User: The target is a DsrE family protein.

Target sequence: MSSKLLVIIASGERETARTGLMYARNALRNGWMEDVKVVFFGPSESLVVEDDEVAGMARDVALAGESFACKAISDREGLSEGIGRLGVKVEYVGSIISNLIKDGYAPMVW

Starting nanobody, numbered sequentially along the chain: QVQLVQSGGGLVQAGGSLRLSCAASVRNFRFSFMGWYRQAPGKQRELVADILSDGRTVYADSGKGRFTISRDNAKNTVYLQMNRLKPEDTAVYYCHALRLRKPPIDAWGQGTQVTVSS

The two are predicted to dock like this:
């Protein structure tokens, strides 16, 4: 049973993204899991720079643990600077996600 | 274009307090984040605190419990109250303001020296 968590925030729907980020933040701050990685991958990459509350939650998560966003999407949409300013690492995430899953991180998608 | 003007810094004895202020030169922007970073000699610039336009705050561990950030959106001004200062708080403090969209803008103040003597 894995104690390592991969939280993928894909949704551009505000309340869905907020819920996933709230869980990730709490898991990081309370030590509920051995490790928590967060990946923004999809419409959430626009949401995270467009909604100040979601931006603040992403910042909080990025300060507490390691977070990534998909470089391909963020560059194409002109979001990379804003996402990077949150403390989120802008990287090509396909291999990152795959390697984390291979390393025993349990994925969940929001 | 966007300028951030800092005030407040200086020399203070350990245990003392300082209040830093930083005002944006423009009024037609709402910044998503305003905040403070610091850089000690030989070290990288590090976050101290951020505050969102809605008042939510993010603090780095180094000043948590001693530092308080606040902002006045009408004046585009951010404040850092630093209490129980320690010599290790000695650094140049930089104001930062970030607008994340329409268009994104990343602006820095000129820097203010804070020196805490023992």
């Amino acid at each position: 049973m894995s104690s390592k968590l991969l939280v993928i925030i894909a949704s551009g729907e505000r309340e869905t993204a907020r819920t996933g980020l709230m869980y990730a933040r709490n898991a990081l701050r309370n030590g509920w899991m051995e490790d928590v990685k967060v990946v923004f991958f999809g419409p959430s990459e626009s949401l995270v720079v467009e909604d100040d509350e979601v931006a603040g939650m992403a910042r909080d998560v990025a300060l507490a643990g390691e977070s990534f966003a998909c470089k391909a999407i963020s560059d194409r949409e002109g979001l990379s600077e804003g996402i990077g300013r949150l403390g989120v690492k802008v990287e090509y995430v396909g291999s990152i996600i795959s390697n984390l899953i291979k390393d025993g991180y349990a994925p969940m998608v929001w | 274009q966007v300028q951030l003007v800092q005030s407040g810094g200086g020399l203070v004895q350990a245990g003392g307090s300082l209040r830093l202020s930083c005002a944006a030169s423009v009024r037609n922007f709402r910044f998503s984040f305003m905040g403070w970073y610091r850089q000690a000699p030989g070290k990288q610039r590090e976050l101290v605190a951020d505050i969102l336009s809605d008042g939510r705050t993010v603090y780095a561990d180094s000043g948590k419990g001693r530092f308080t950030i606040s902002r006045d959106n009408a004046k585009n001004t951010v404040y850092l109250q630093m209490n129980r200062l320690k010599p290790e708080d000695t650094a140049v403090y930089y104001c930062h303001a970030l607008r994340l969209r329409k268009p994104p803008i990343d602006a820095w103040g000129q820097g203010t020296q804070v020196t805490v003597s023992s």

Expert: Every structure and outcome here reflects a computed prediction, not a laboratory measurement.

User: What happens with D50G, L52I and S53N together in the binder's CDR2?

Expert: The starting design has no reliable placement on the target, so Asp50, Leu52 and Ser53 have no assignable partners. The combination is predicted to be harmful. The variant cannot be placed either, leaving the result unexplained. The starting design remains the template, the best design so far.

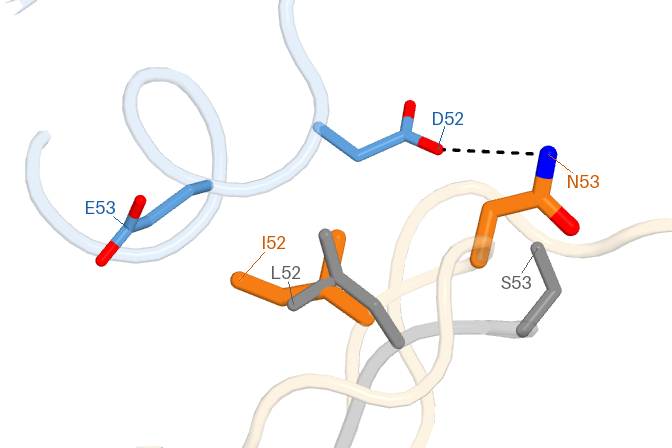
L52I and S53N near target Asp52 and Glu53, with the old binder overlaid on the new pose, old side chains gray, new ones orange and target residues blue. Each close-up shows one of several predicted models, with close polar atoms joined by dashes; only those that persist from model to model count as bonds in the text.

User: And L52T alone?

Expert: Binder Leu52 again has no defined contacts. This mutation is predicted to be helpful and enters the template. The binder now settles into a pose, although its Thr52 makes no consistent target contact. A smaller, polar side chain may simply be easier to accommodate.

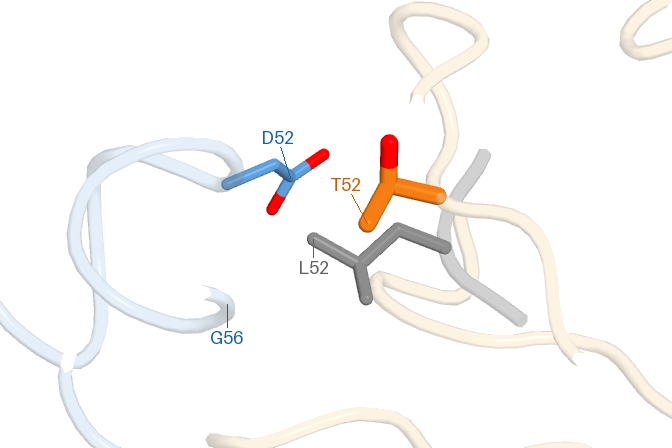
L52T beside target Asp52 and Gly56.

User: What about D54R in the same loop?

Expert: Binder Asp54 lies near target Glu53, another negative charge. Reversing its charge is predicted to be harmful, so aspartate stays. The variant has no dependable pose. Arginine's length may outweigh any attraction to the acidic surface, but there are no contacts to confirm that.

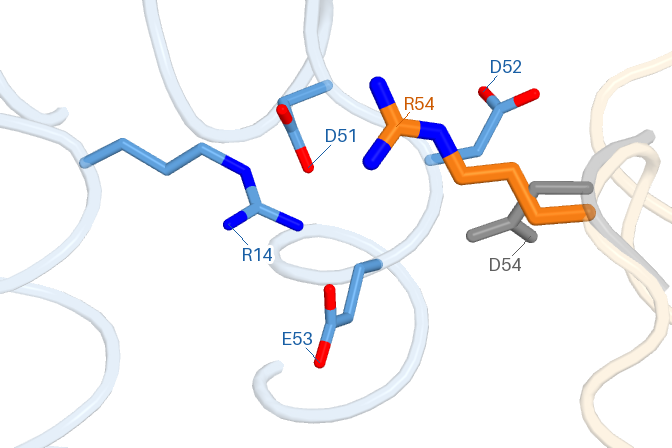
D54R with target Arg14, Asp51, Asp52 and Glu53.

User: How does R56Y, also in CDR2, fare?

Expert: Binder Arg56 rests against target Gly56, close to the positive charge of target Arg25. Tyrosine is predicted to be very helpful and joins the template. It hydrogen bonds to target Arg25 and Asp60 and lies against Glu53, Gly56, Met57 and Asp60. Binder Asp50 and Thr52 gain packing with target Arg59 and Asp52, respectively, though binder Asp54 approaches the similarly charged target Asp51. The gain probably comes from relieving repulsion and laying a flat ring over the helix where glycine leaves room.

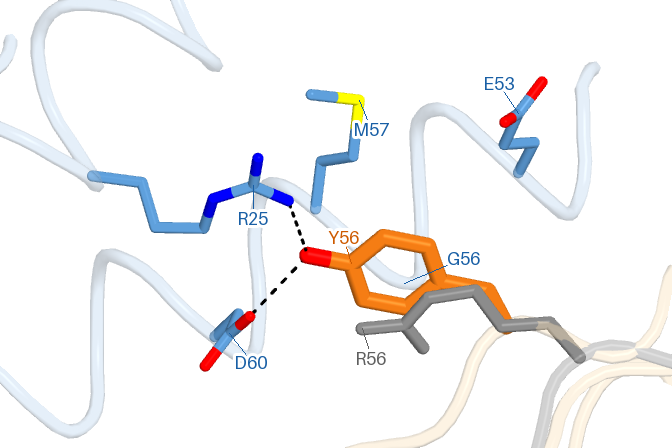
R56Y among target Arg25, Glu53, Gly56, Met57 and Asp60.

User: What does R101K do in CDR3?

Expert: Binder Arg101 hydrogen bonds to the backbone of target Val49 and touches Glu50. The swap is predicted to be harmful and is dropped. Lys101 still touches Glu50 but bonds to Val49 through its own backbone, while binder Asp50 loses its packing against target Arg59. Arginine's broad hydrogen-bonding head may matter beyond its charge.

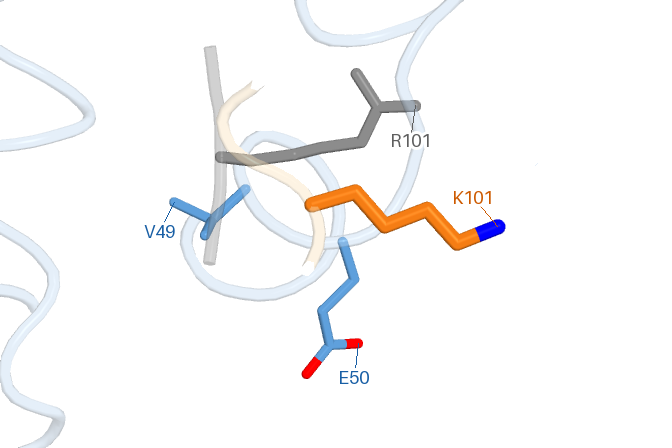
R101K by target Val49 and Glu50, with the old binder overlaid on the new pose.

User: And P104L, further along CDR3?

Expert: Binder Pro104 sits against target Glu81 and Arg85. Leucine is predicted to be harmless, with no real gain, so the template stands. It keeps only the Glu81 contact, while binder Arg101 adds a hydrogen bond to the backbone of target Glu50. These small changes may cancel out.

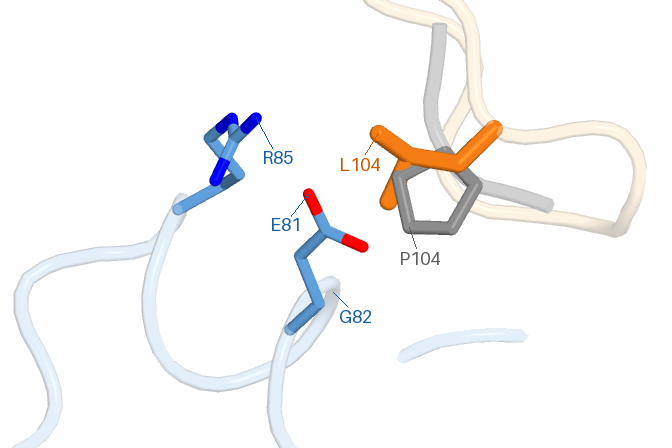
P104L near target Glu81, Gly82 and Arg85.

User: What if a step combines S32T, D54T and D106E, one in each CDR?

Expert: Binder Ser32 hydrogen bonds to target Asp52. Binder Asp54 touches that same aspartate, bonds to the backbone of target Glu53 and lies near Asp51. Binder Asp106 packs and forms a salt bridge with target Arg85. Together the mutations are predicted to be harmful, and none is kept.

The binder shifts: its Thr32 has no stable partner, its Thr54 meets target Gly56 and bonds to Asp60, and its Glu106 retains the salt bridge. Binder Thr52 and Ser53 also let go of target Asp52, though binder Phe31 moves against it. The lost hydrogen bonds may be the cost, but this step cannot single out a mutation.

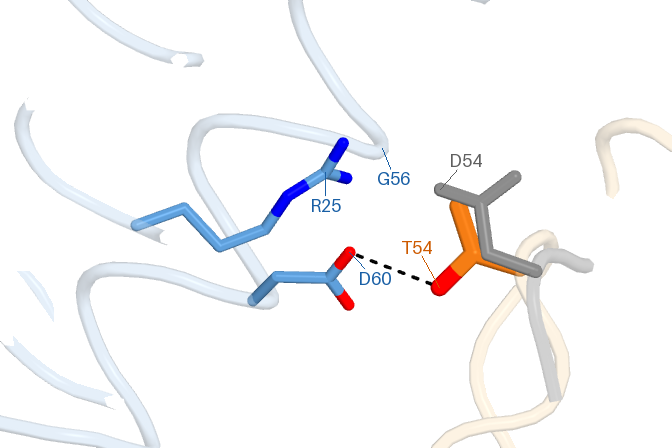
D54T near target Arg25, Gly56 and Asp60, with the old binder overlaid on the new pose.

User: How about S32T and D106E with N28G in CDR1?

Expert: Binder Asn28 has no lasting contact, while Ser32 and Asp106 hold target Asp52 and Arg85, respectively. The prediction is that this set is harmless but no improvement, leaving the template unchanged. Gly28 remains free, Thr32 touches target Asp52 without the hydrogen bond, and Glu106 keeps the salt bridge. Binder Lys102 gains contacts with target Glu77, Gly78 and Leu79, perhaps offsetting that lost bond and binder Arg101's lost packing against target Glu50.

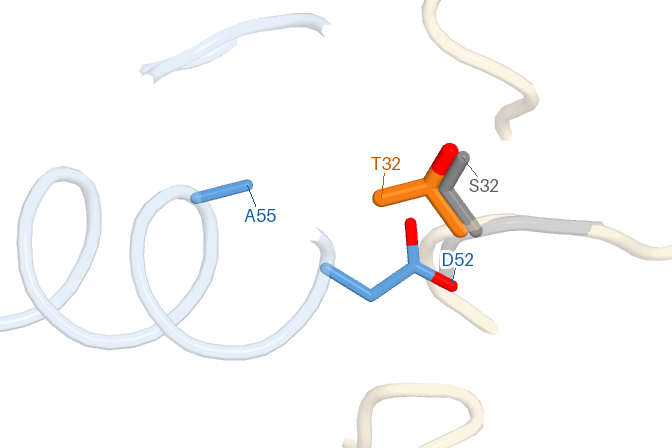
S32T beside target Asp52 and Ala55.

User: What comes of K102R in CDR3?

Expert: In the template, Lys102 has no regular target partner. Arginine is predicted to be harmless, essentially neutral, and is not adopted. It forms a salt bridge with target Glu50 and touches Leu79, but binder Leu98 and Arg101 lose packing against target Arg85 and Glu50, respectively. This looks like an even trade.

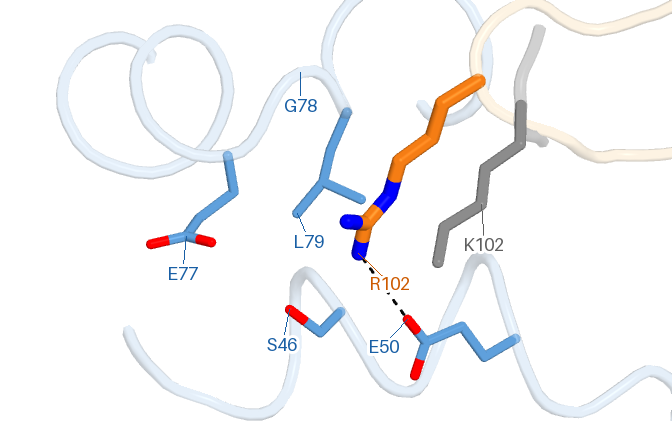
K102R with target Ser46, Glu50, Glu77, Gly78 and Leu79.

User: What does S32T do by itself?

Expert: Binder Ser32 supplies a hydrogen bond to target Asp52. Alone, the mutation is predicted to be very harmful, so serine stays. Thr32 loses steady contact, the pose moves, and binder Phe33 leaves target Ala55 and Leu86. The extra methyl group may hinder the hydrogen bond, which is missing in all three Thr32 variants. Their differing outcomes suggest that accompanying mutations can cushion the loss.

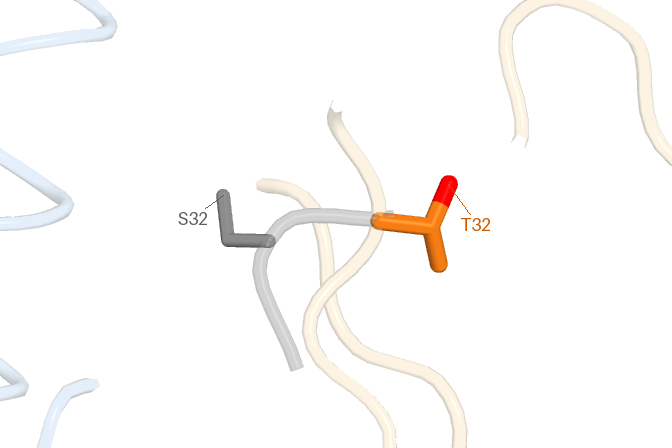
S32T with the old binder overlaid on the new pose and no target residue near enough to draw.

User: And D54T by itself?

Expert: Binder Asp54 contacts target Asp52 and the Glu53 backbone, near Asp51. This step is predicted to be strongly harmful and is discarded. Thr54 instead touches target Gly56 and bonds to Asp60, and in the shifted pose binder Ser32 and Thr52 lose target Asp52. In this setting, threonine seems to draw the loop out of register.

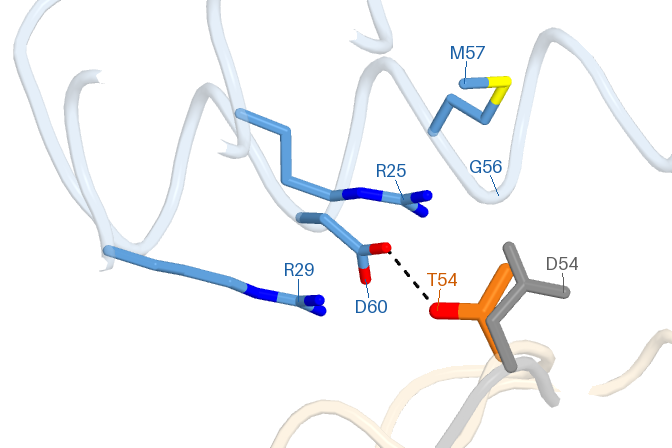
D54T near target Arg25, Arg29, Gly56, Met57 and Asp60, with the old binder overlaid on the new pose.

User: What about Y56R and V58I in CDR2 with L100P in CDR3?

Expert: Binder Tyr56 covers the helix around target Gly56 and bonds to Arg25 and Asp60. Binder Val58 touches target Asp60, and binder Leu100 nestles against target Val49, Gly82 and Leu86. The trio is predicted to be very harmful, and the template holds. No reliable pose remains. Losing the aromatic ring and replacing a hydrophobic contact with backbone-constraining proline are both plausible causes, though their effects cannot be separated here.

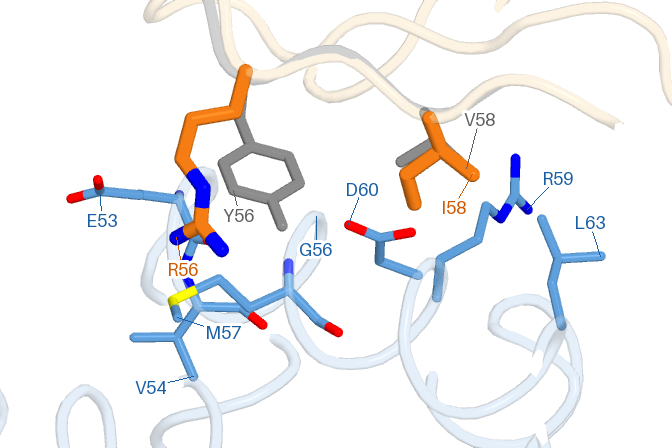
Y56R and V58I overlaid on the earlier design's pose, near target Glu53, Gly56, Arg59, Asp60 and Leu63.

User: How does V58H fare?

Expert: Binder Val58 leans on target Asp60. Histidine is predicted to be harmful and is left out. It hydrogen bonds to Asp60 and reaches target Leu63, while binder Asp50 loses packing with target Arg59. The contacts do not clearly explain the result, though a polar ring may fit less comfortably than an aliphatic side chain.

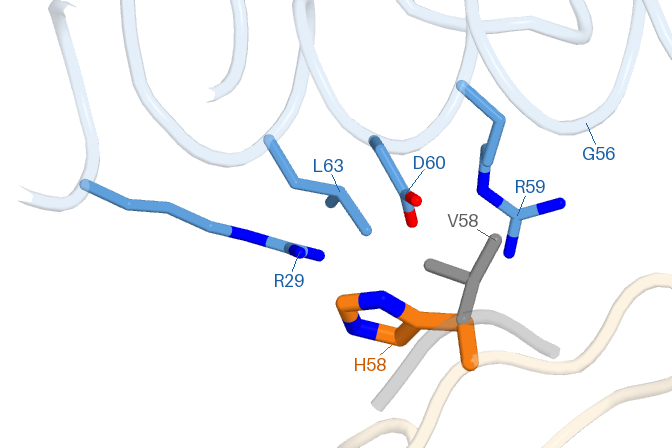
V58H among target Arg29, Arg59, Asp60 and Leu63.

User: And V58D?

Expert: This replaces the same valine against target Asp60. It is predicted to be severely harmful, so valine remains. Binder Asp58 gains a salt bridge with target Arg29 but sits beside the negative Asp60, and binder Asp50 again loses packing with target Arg59. Repulsion and lost nonpolar contact probably outweigh the new bridge.

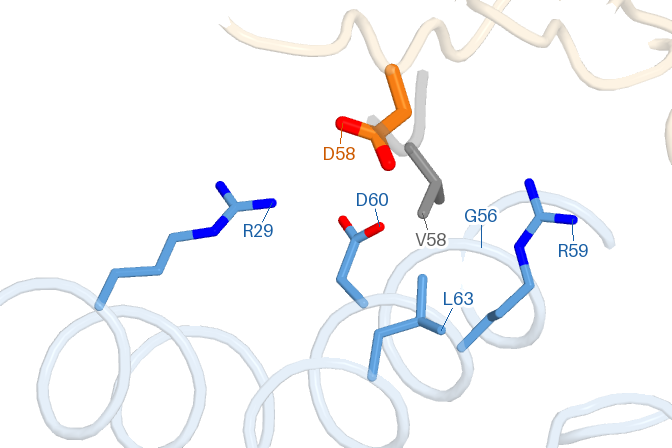
V58D among target Arg29, Arg59, Asp60 and Leu63.

User: What happens with D54T, V58I and P104L together?

Expert: Binder Asp54 contacts target Asp52 and Glu53 near Asp51, binder Val58 touches target Asp60, and binder Pro104 meets target Glu81 and Arg85. The combination is predicted to be helpful, and all three enter the template.

Thr54 now rests against target Asp52 and Glu53, hydrogen bonding to the latter, without aspartate's charge conflict. Ile58 spans target Arg59, Asp60 and Leu63, and Leu104 touches target Glu81. Binder Tyr56 loses its bond to target Arg25, and binder Asp50 its packing with target Arg59. Since D54T alone is predicted to be strongly harmful and P104L neutral, the mutations appear to cooperate. Isoleucine's wider packing may keep the loop in register, but no variant isolates it.

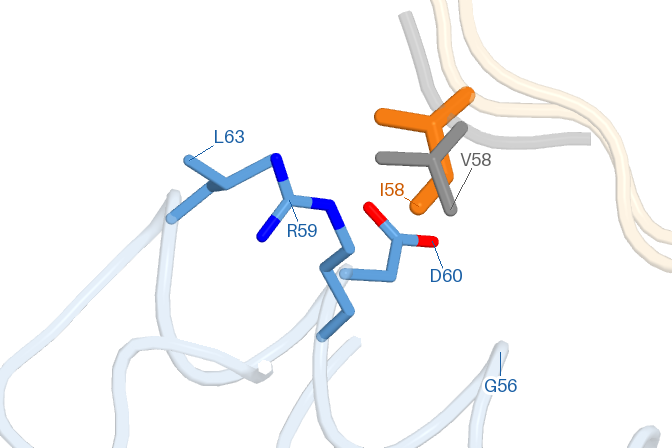
V58I among target Gly56, Arg59, Asp60 and Leu63.

User: What does Y56I do on this template?

Expert: Binder Tyr56 lies across target Glu53, Gly56, Met57 and Asp60, hydrogen bonding to Asp60. Isoleucine is predicted to be very harmful and is not kept. It touches only Asp60, the pose slips, and binder Ser32 and Tyr37 lose their bonds to target Asp52 and Arg59, respectively. Hydrophobicity alone apparently cannot replace tyrosine's flat ring and hydroxyl.

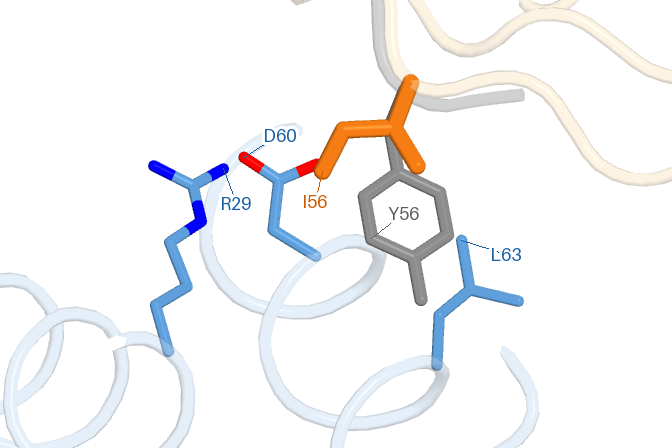
Y56I near target Arg29, Asp60 and Leu63, with the old binder overlaid on the new pose.

User: Which design is best overall?

Expert: The one carrying L52T, D54T, R56Y, V58I and P104L, which is predicted to be far better than the start and has a confidently modelled interface.

Its sequence: QVQLVQSGGGLVQAGGSLRLSCAASVRNFRFSFMGWYRQAPGKQRELVADITSTGYTIYADSGKGRFTISRDNAKNTVYLQMNRLKPEDTAVYYCHALRLRKPLIDAWGQGTQVTVSS

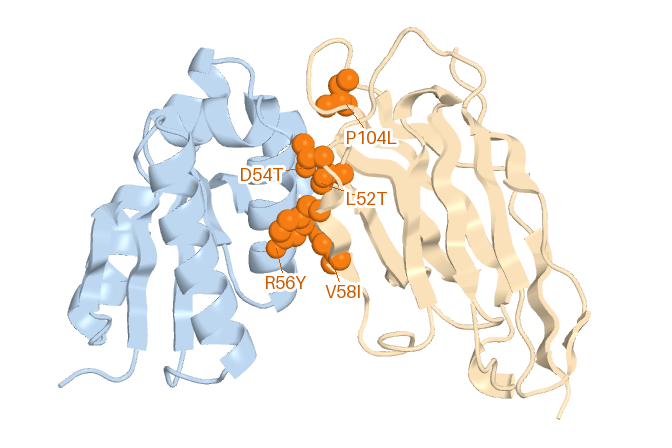
The final complex, with the target pale blue, the binder pale orange and side chains that differ from the start as orange spheres.

User: What does this target want from a binder?

Expert: The predictions favor aromatic and aliphatic side chains against its helices: binder Tyr56 over target Gly56, binder Phe33 against target Ala55 and Leu86, binder Ile58 reaching target Leu63, and binder Leu100 beside target Val49 and Leu86.

They also favor partners for its charged residues. Target Asp52 takes salt bridges from binder Arg30 and Arg101 and hydrogen bonds from binder Ser32 and Ser53. Target Arg59 pairs with binder Asp50 and framework Tyr37, and target Arg85 with binder Asp106. On the binder, threonine suits position 52, but suits 54 only alongside Ile58 and Leu104 among these variants. Positions 102 and 104 tolerate the substitutions tried.

The binder changes they disfavor are arginine at 54, arginine or isoleucine at 56, histidine or aspartate at 58, lysine at 101, and a lone switch to threonine at 32 or 54.